# Side-chain changes in a minibinder directed at a Thermoplasmata multidrug transporter

The site on this Thermoplasmata multidrug transporter posed a problem of mixed chemistry. Nonpolar side chains lay among acidic and basic ones on a mostly helical surface, so a binder had to cover greasy patches without burying nearby charges unpaired. The starting design was a 74-residue minibinder that met the site with two helices.

Target sequence: MKNRENMSAEDLRKESDWALFRERRQEWIGKYYTRLLTECAEDLYGPGTPSERFWNLEKHIREKKRILWRLDEFSRTTMHRVITDMLELNVITFADLEGFSDLFTECVKDALDMRKSIPD

Starting binder sequence: MSEEEEEEEEEEEKEEELEEQKDILKKLYPAIVKMLIASGMNPEDVKEKKKDLKHNLGEIFFDIQYEQKAEKRR

Backbone model:
């Protein structure tokens, strides 16, 4: 990366947002895993024959793996879609983005709103 | 016309352009879904592609908007 003496205001903003993401990312992903473990416990200890419960649990984990792969992306260029995905999943709220730049937060909100406005 | 008035007009025009680009992206969704269905793709695969398409359109809009607004603030 450029040293701070050569960084533009835009570069500093992007690096500040990235630093916050690096700091908070694991806590946010942990919240999602905690939610998944609760759902898996409901499959495991819920109604049904042992065979039904086993295969429901397997299906649940398999379906969530694709989401987890996207949330696990760790780069400056994918940060915005990881955060947008976490907002969409209700893993975090915009309050969790306190400290991120206004420009970044505004663009995430507009992108999320666009996703939600598409029918289906 | 003052420089401040010219800058306000340019910003308003760019905001209108971004809104138009957003509307264009939203119209692409049903067109692409129609093409996927017409291709004979099975329903489960269509369901997954719809999710991917929404995410990709959102990513595209973020990228357009973020870079454009950042350039205005330089």
């Amino acid at each position: 990366m450029k040293n701070r003496e050569n960084m533009s205001a835009e570069d500093l903003r992007k690096e500040s947002d990235w630093a916050l993401f690096r700091e908070r990312r694991q806590e946010w992903i942990g919240k999602y895993y905690t939610r998944l473990l609760t759902e898996c416990a409901e499959d495991l200890y819920g109604p049904g024959t042992p065979s039904e419960r086993f295969w429901n649990l397997e299906k649940h984990i398999r379906e969530k793996k694709r989401i987890l792969w996207r949330l696990d992306e760790f780069s400056r260029t994918t940060m915005h879609r990881v955060i947008t995905d976490m907002l969409e999943l209700n893993v975090i709220t915009f309050a969790d983005l306190e400290g991120f730049s206004d420009l970044f937060t505004e663009c995430v909100k507009d992108a999320l709103d666009m996703r939600k406005s598409i029918p289906d | 016309m003052s420089e401040e008035e010219e800058e306000e007009e340019e910003e308003e025009e760019k905001e209108e352009e971004l809104e138009e680009q957003k509307d264009i992206l939203k119209k692409l969704y049903p067109a692409i879904v129609k093409m996927l269905i017409a291709s004979g793709m099975n329903p489960e695969d269509v369901k997954e592609k719809k999710k991917d398409l929404k995410h990709n359109l959102g990513e595209i809009f973020f990228d357009i908007q973020y870079e454009q607004k950042a350039e205005k603030r330089r």

All structures and binding effects described here were computed, not measured. In each round, a script applied one or more mutations to the running best, which was initially the starting design.

## Round 1: Q65→H

Binder Q65, in helix 2, rested against target C107 and D110. The prediction was that Q65→H greatly weakened binding, and it was dropped. The variant could not be placed reliably on the target. A rigid imidazole may have fitted poorly where the flexible amide had been.

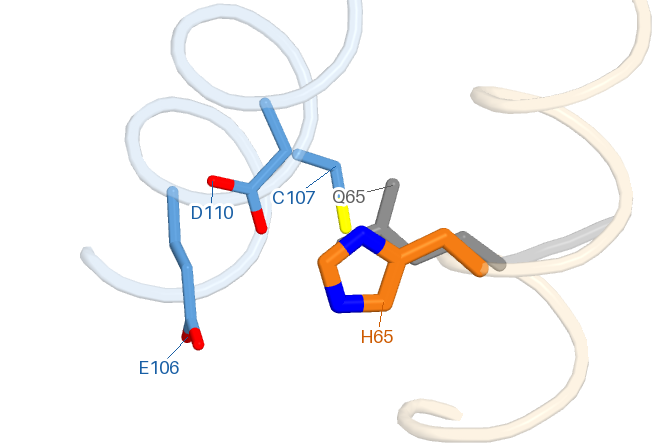
Q65→H beside target E106, C107 and D110, with the old side chain in gray, the new one in orange and target residues in blue. Only one of the repeated predictions is pictured each time, with dashes for its possible hydrogen bonds; the text counts only contacts that most of the models share.

## Round 2: K69→F

Binder K69, one turn along helix 2, touched target L103 and formed salt bridges with E106 and D110. The K69→F variant's affinity was estimated to be far lower than that of the running best, which was retained. No dependable bound structure emerged. Phenylalanine cannot pair with carboxylates, so the missing positive charge was a likely cause.

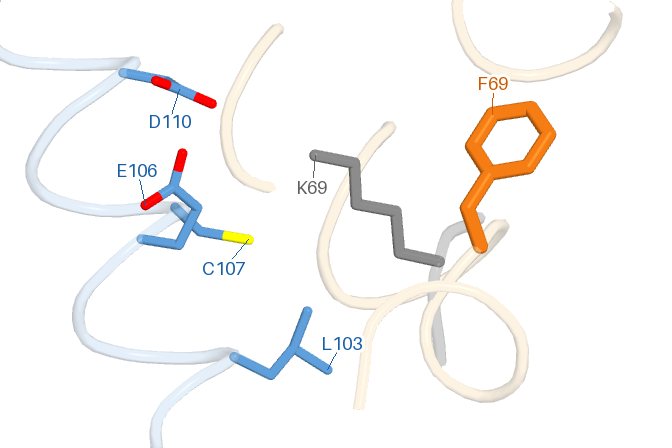
K69→F with target L103, E106, C107 and D110.

## Round 3: Y29→W/H55→Q

Binder Y29, in helix 1, lay against target I118. Binder H55, in helix 2, contacted target R70 and R115 and hydrogen-bonded to E88. Introducing Y29→W/H55→Q was predicted to lower binding, and neither mutation was kept.

W29 still met target I118 and added packing and a backbone hydrogen bond with P119. Q55 stayed against both arginines but lost the bond to target E88, while binder K26 lost its hold on target M114 and S117. These losses may have outweighed the gains, although the two mutations could not be separated.

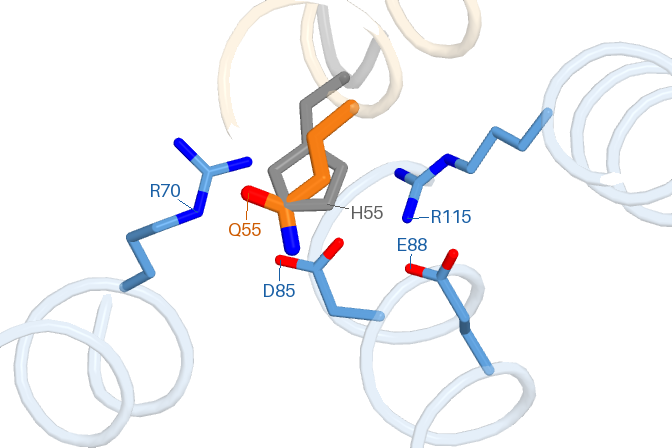
H55→Q among target R70, D85, E88 and R115.

## Round 4: G58→A/E59→G/F62→L

In binder helix 2, G58 only grazed target A111, M114 and R115. Binder E59 contacted target H80 and paired with R81, and binder F62 sat among target H80, F104, C107 and V108. The triple mutation was expected to weaken binding severely and was discarded.

The bound arrangement became uncertain. Crowding at position 58, loss of the salt bridge at 59 and poorer nonpolar filling at 62 were all plausible causes.

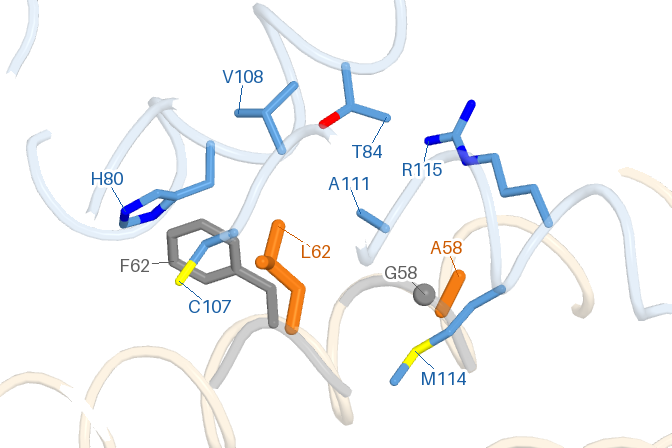
F62→L and G58→A with target H80, T84, C107, V108, A111, M114 and R115.

## Round 5: K69→R

Binder K69, which lay on target L103 and bridged E106 and D110, was changed to arginine. The variant's affinity was estimated to be higher than that of the running best, and K69→R was carried forward.

R69 kept the contact with target L103 and the salt bridge to D110, but not the bridge to E106, and binder Q65 no longer packed against target D110. The contacts therefore did not explain the gain. The broad guanidinium group may have suited this partly acidic, partly nonpolar patch.

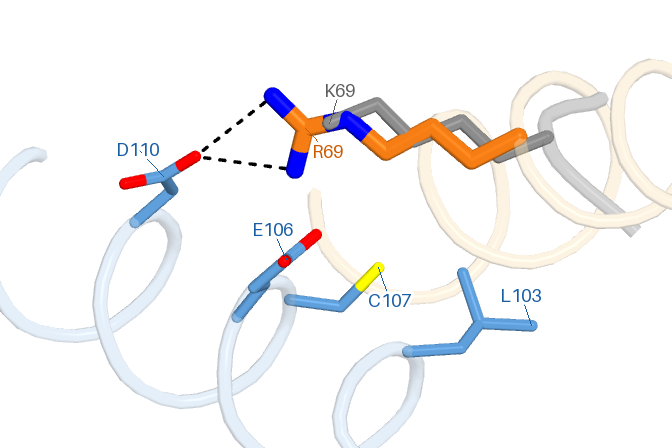
K69→R with target L103, E106, C107 and D110.

## Round 6: L18→R

Binder L18, in helix 1, had no persistent contact with the target. Introducing L18→R lowered predicted binding, so the running best stood. R18 formed a salt bridge with target D110, while binder D63 lost its hydrogen bond to target H80 and binder Q65 lost its contacts with target C107. The cause was unclear, but an exposed ion pair may have offered too little to offset changes elsewhere.

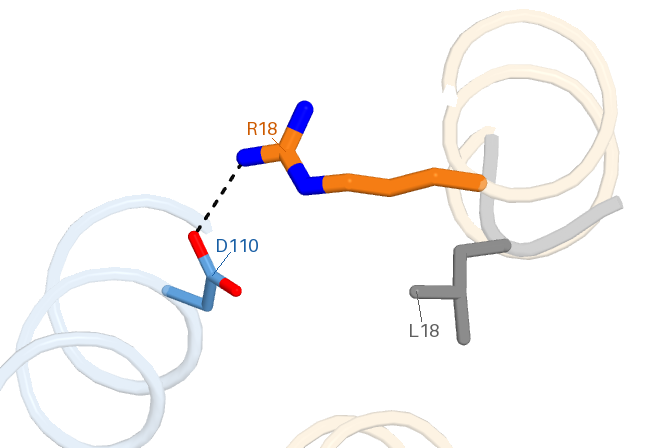
L18→R beside target D110.

## Round 7: F61→M

Binder F61, in helix 2, pressed against target D110 and M114. The calculation suggested that F61→M greatly weakened binding, and it was not adopted. No trustworthy complex was obtained. Methionine is also hydrophobic, so the flat, rigid shape of the ring probably mattered.

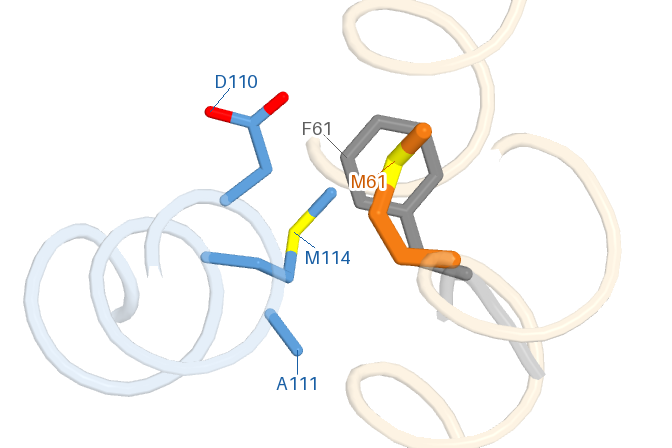
F61→M with target D110, A111 and M114.

## Round 8: D63→N/Q65→E/Y66→D

In helix 2, binder D63 hydrogen-bonded to target H80, and binder Q65 touched target C107 and bonded to its backbone. Binder Y66 lay across target K14, L103, F104 and C107. The triple variant's affinity was estimated to be far below that of the running best, and it was set aside.

Its placement was unresolved. Removing a ring from a largely nonpolar patch and adding carboxylates near target E106 and D110 could both have contributed.

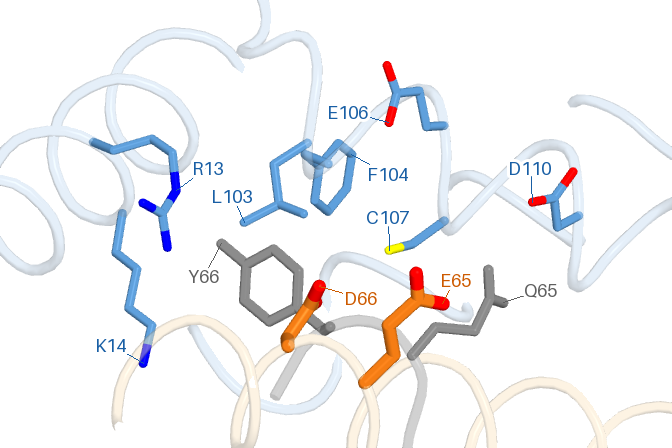
Y66→D and Q65→E, superimposed on the earlier design's pose, with target K14, L103, F104, E106, C107 and D110.

## Round 9: L25→Y/K50→H/Y66→M

Binder L25, in helix 1, touched target M114. In helix 2, binder K50 only brushed target D120, while binder Y66 covered target K14, L103, F104 and C107. Introducing L25→Y/K50→H/Y66→M was predicted to lower binding sharply, and all three were dropped.

The model settled on no reliable binding mode. Extra bulk at position 25 or loss of the ring at 66 may have disturbed packing.

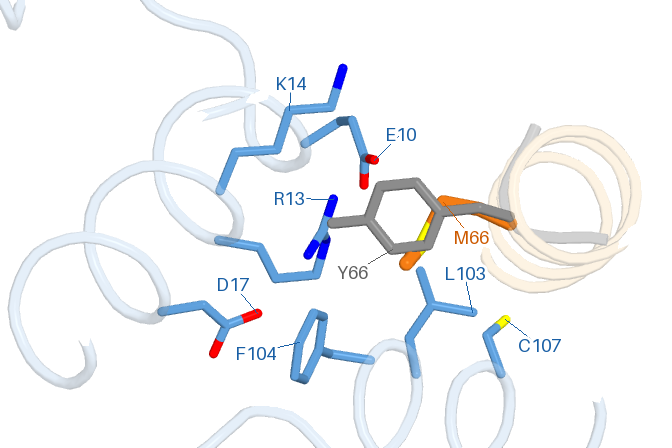
Y66→M with target E10, R13, K14, D17, L103, F104 and C107.

## Round 10: Y66→E

Binder Y66, in contact with target K14, L103, F104 and C107, was here mutated alone. The prediction was that Y66→E weakened binding greatly, so tyrosine stayed. New contacts could not be assigned with confidence. Despite the nearby target lysine, a carboxylate was probably a poor replacement for a ring on this mostly nonpolar surface.

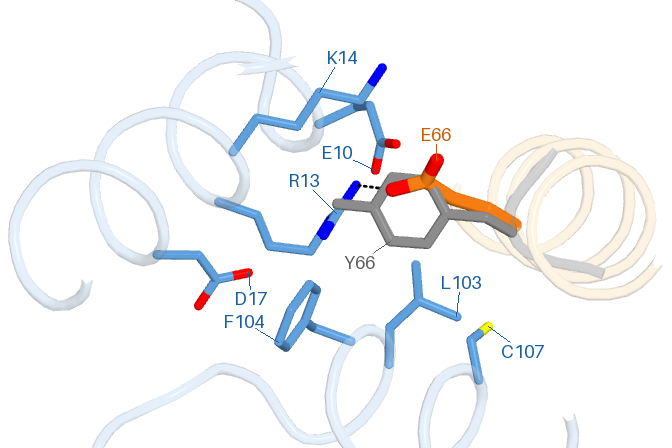
Y66→E with target E10, R13, K14, D17, L103, F104 and C107.

## Round 11: E59→D

Binder E59 lay against target H80 and R81, forming a salt bridge with the latter. The E59→D variant's affinity was estimated to be close to that of the running best, which was not replaced. D59 preserved these contacts and added a salt bridge to target R115. This basic region appeared to accept either length of acid.

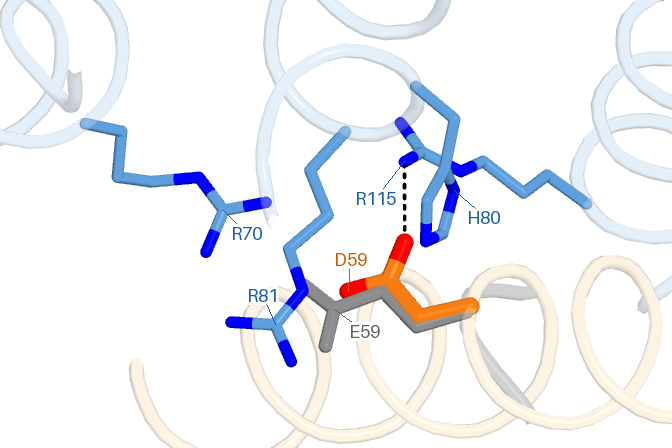
E59→D among target R70, H80, R81 and R115.

## Round 12: K26→L/M35→K

In helix 1, binder K26 touched target M114 and hydrogen-bonded to S117, whereas binder M35 had no lasting target contact. Introducing K26→L/M35→K raised predicted binding, and both mutations entered the running best.

L26 gave up the hydrogen bond but packed against target M114 and I118, while K35 remained off the interface. Elsewhere, binder D63 lost its bond to target H80, and binder Y66 its contact with target F104. Better nonpolar coverage by leucine was a plausible explanation, although an indirect effect of K35 could not be excluded.

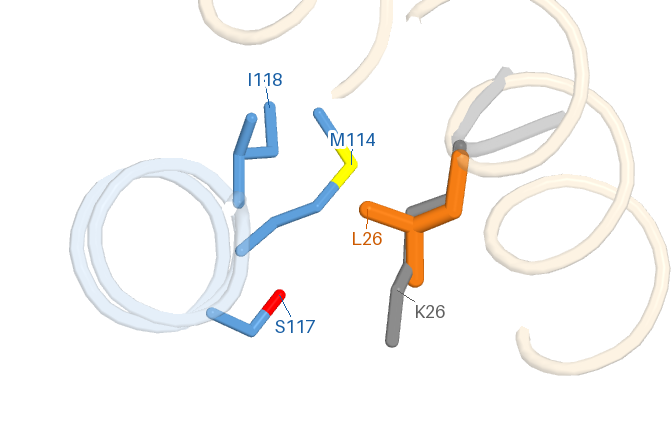
K26→L with target M114, S117 and I118.

## Round 13: F61→Y/R69→I

Binder F61 rested on target D110 and M114, and binder R69 contacted target L103 and E106 and paired with D110. F61→Y/R69→I was expected to weaken binding greatly and was rejected.

Y61 kept the same packing partners, but I69 touched only target L103. Binder R73 also lost its contact with target L103 and its salt bridge to E106. New hydrogen bonds elsewhere apparently failed to compensate for the lost ion pairs, and the added hydroxyl at position 61 may have carried its own cost.

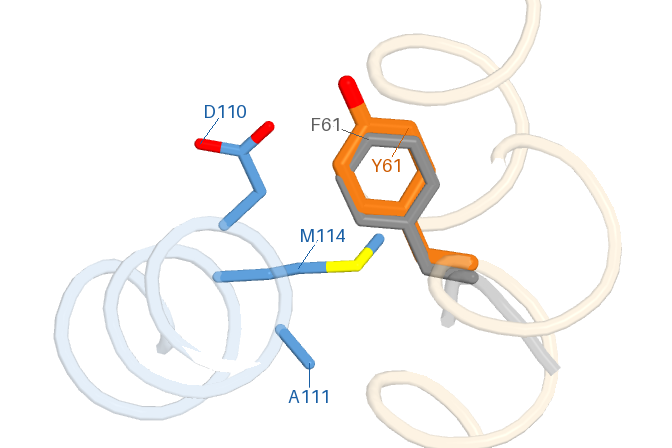
F61→Y with target D110, A111 and M114.

## Round 14: E11→A/L18→R/K54→R

Binder E11 and L18, in helix 1, made no consistent target contacts. Binder K54, in helix 2, lay on target I118 and paired with D120. The triple variant's affinity was estimated to be higher than that of the running best, which it replaced.

Binder A11 stayed clear of the target, while R18 bridged target D110 and D113. R54 paired with target E88, hydrogen-bonded to the R115 backbone and packed against R115 and I118. Binder K22 also gained a salt bridge to target D113, although binder E19 now lay close to that same acid.

The wider charge network probably helped, but no single mutation could be credited. L18→R alone had lowered predicted binding in round 6, so either its effect depended on context or the other mutations outweighed it.

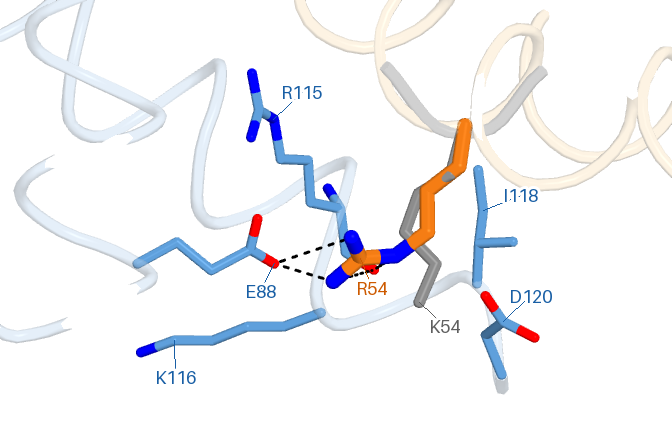
K54→R with target E88, R115, K116, I118 and D120.

## Round 15: E59→D

In the updated running best, binder E59 still touched target H80 and paired with R81. The prediction was that E59→D left binding essentially unchanged, and glutamate was retained. D59 made the same contacts, although binder H55 lost a hydrogen bond to target R70. Side-chain length again seemed to matter little while the charge was preserved.

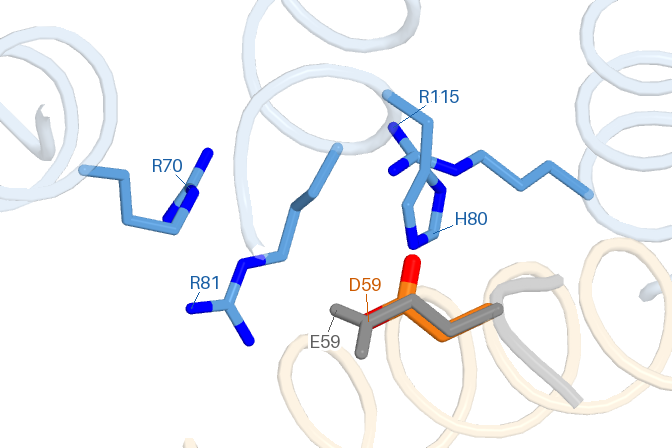
E59→D with target R70, H80, R81 and R115.

## Round 16: Y66→G

Binder Y66 now packed against target K14, L103 and C107. The Y66→G variant's affinity was estimated to be far lower than that of the running best, and it was discarded. No bound position could be established. Glycine removed the side chain and may also have loosened the helix, consistent with the poor predictions for the other variants lacking this tyrosine.

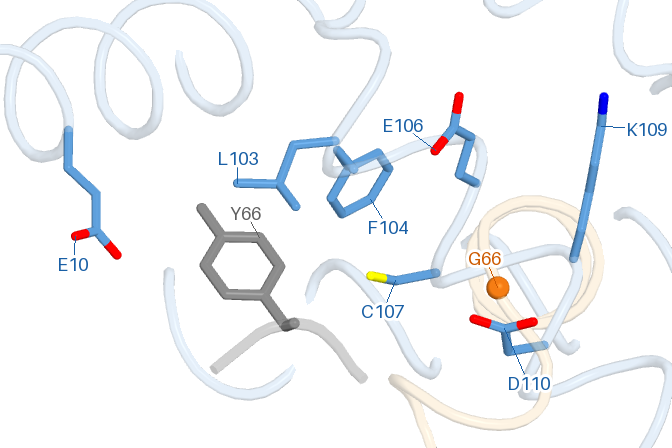
Y66→G, superimposed on the earlier design's pose, with target E10, L103, F104, E106, C107, K109 and D110.

## Round 17: E59→D/F61→Y

Binder E59 engaged target H80 and R81, and binder F61 covered target D110 and M114. Introducing E59→D/F61→Y was predicted to lower binding, and the pair was not kept.

D59 formed salt bridges with target R70, R81 and R115, and Y61 retained its packing partners, but binder R18 lost its bridges to target D110 and D113. Because E59→D alone had been about neutral in this background, F61→Y was the likelier cause. Its hydroxyl may have disturbed the charge pairing around target D110.

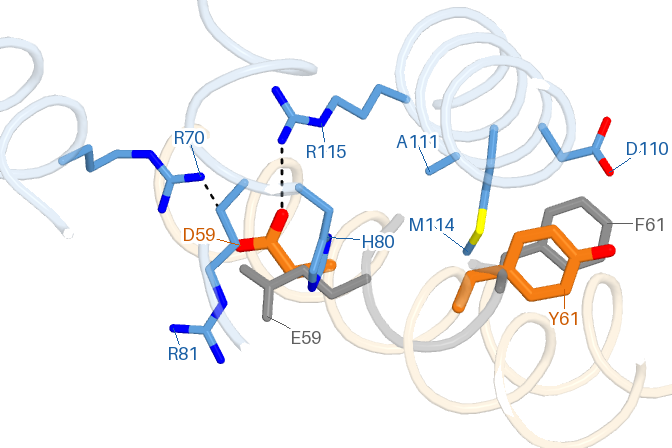
E59→D and F61→Y with target R70, H80, R81, D110, A111, M114 and R115.

## Final design: E11→A/L18→R/K26→L/M35→K/K54→R/K69→R

The best design overall came from round 14 and included the mutations from rounds 5 and 12. It was predicted to bind far better than the starting design, and its interface was modelled with confidence.

Final binder sequence: MSEEEEEEEEAEEKEEEREEQKDILLKLYPAIVKKLIASGMNPEDVKEKKKDLRHNLGEIFFDIQYEQRAEKRR

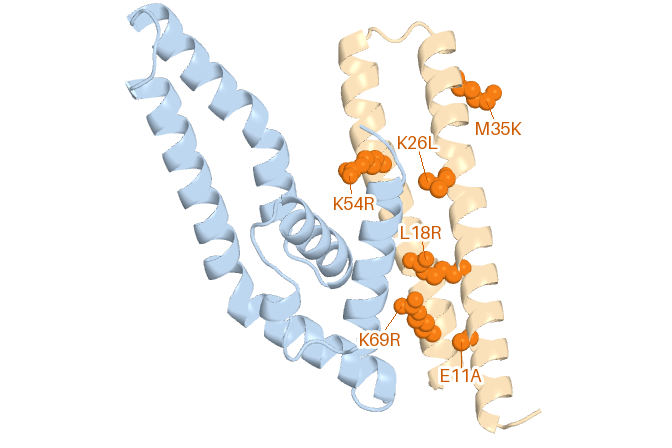
The whole final complex, with the target in pale blue, the binder in pale orange and side chains that differ from the start as orange spheres.

## What the predictions favored at this site

The predictions favored an aromatic core on binder helix 2, with F61 on target D110 and M114, Y66 on target K14, L103 and C107, and F62 among target H80, F104, C107 and V108. Single mutations supported the roles of F61 and Y66, whereas F62 was changed only in combination. Binder L25, L26, Y29 and L57 extended nonpolar coverage over target M114 and I118.

Complementary polar groups surrounded this core. Arginine was preferred at binder position 69, facing target E106 and D110, and either acid served at 59, facing target R81. Binder H55 lay against target R70 and R115. Binder R18 and R54 paired with target acids, but were favored only as part of a combined change.

The predictions argued against removing the rings at binder positions 61 and 66, placing histidine at 65 instead of glutamine, making 69 nonpolar and, probably, adding a hydroxyl at 61. An extra salt bridge or hydrogen bond did not by itself ensure better predicted binding.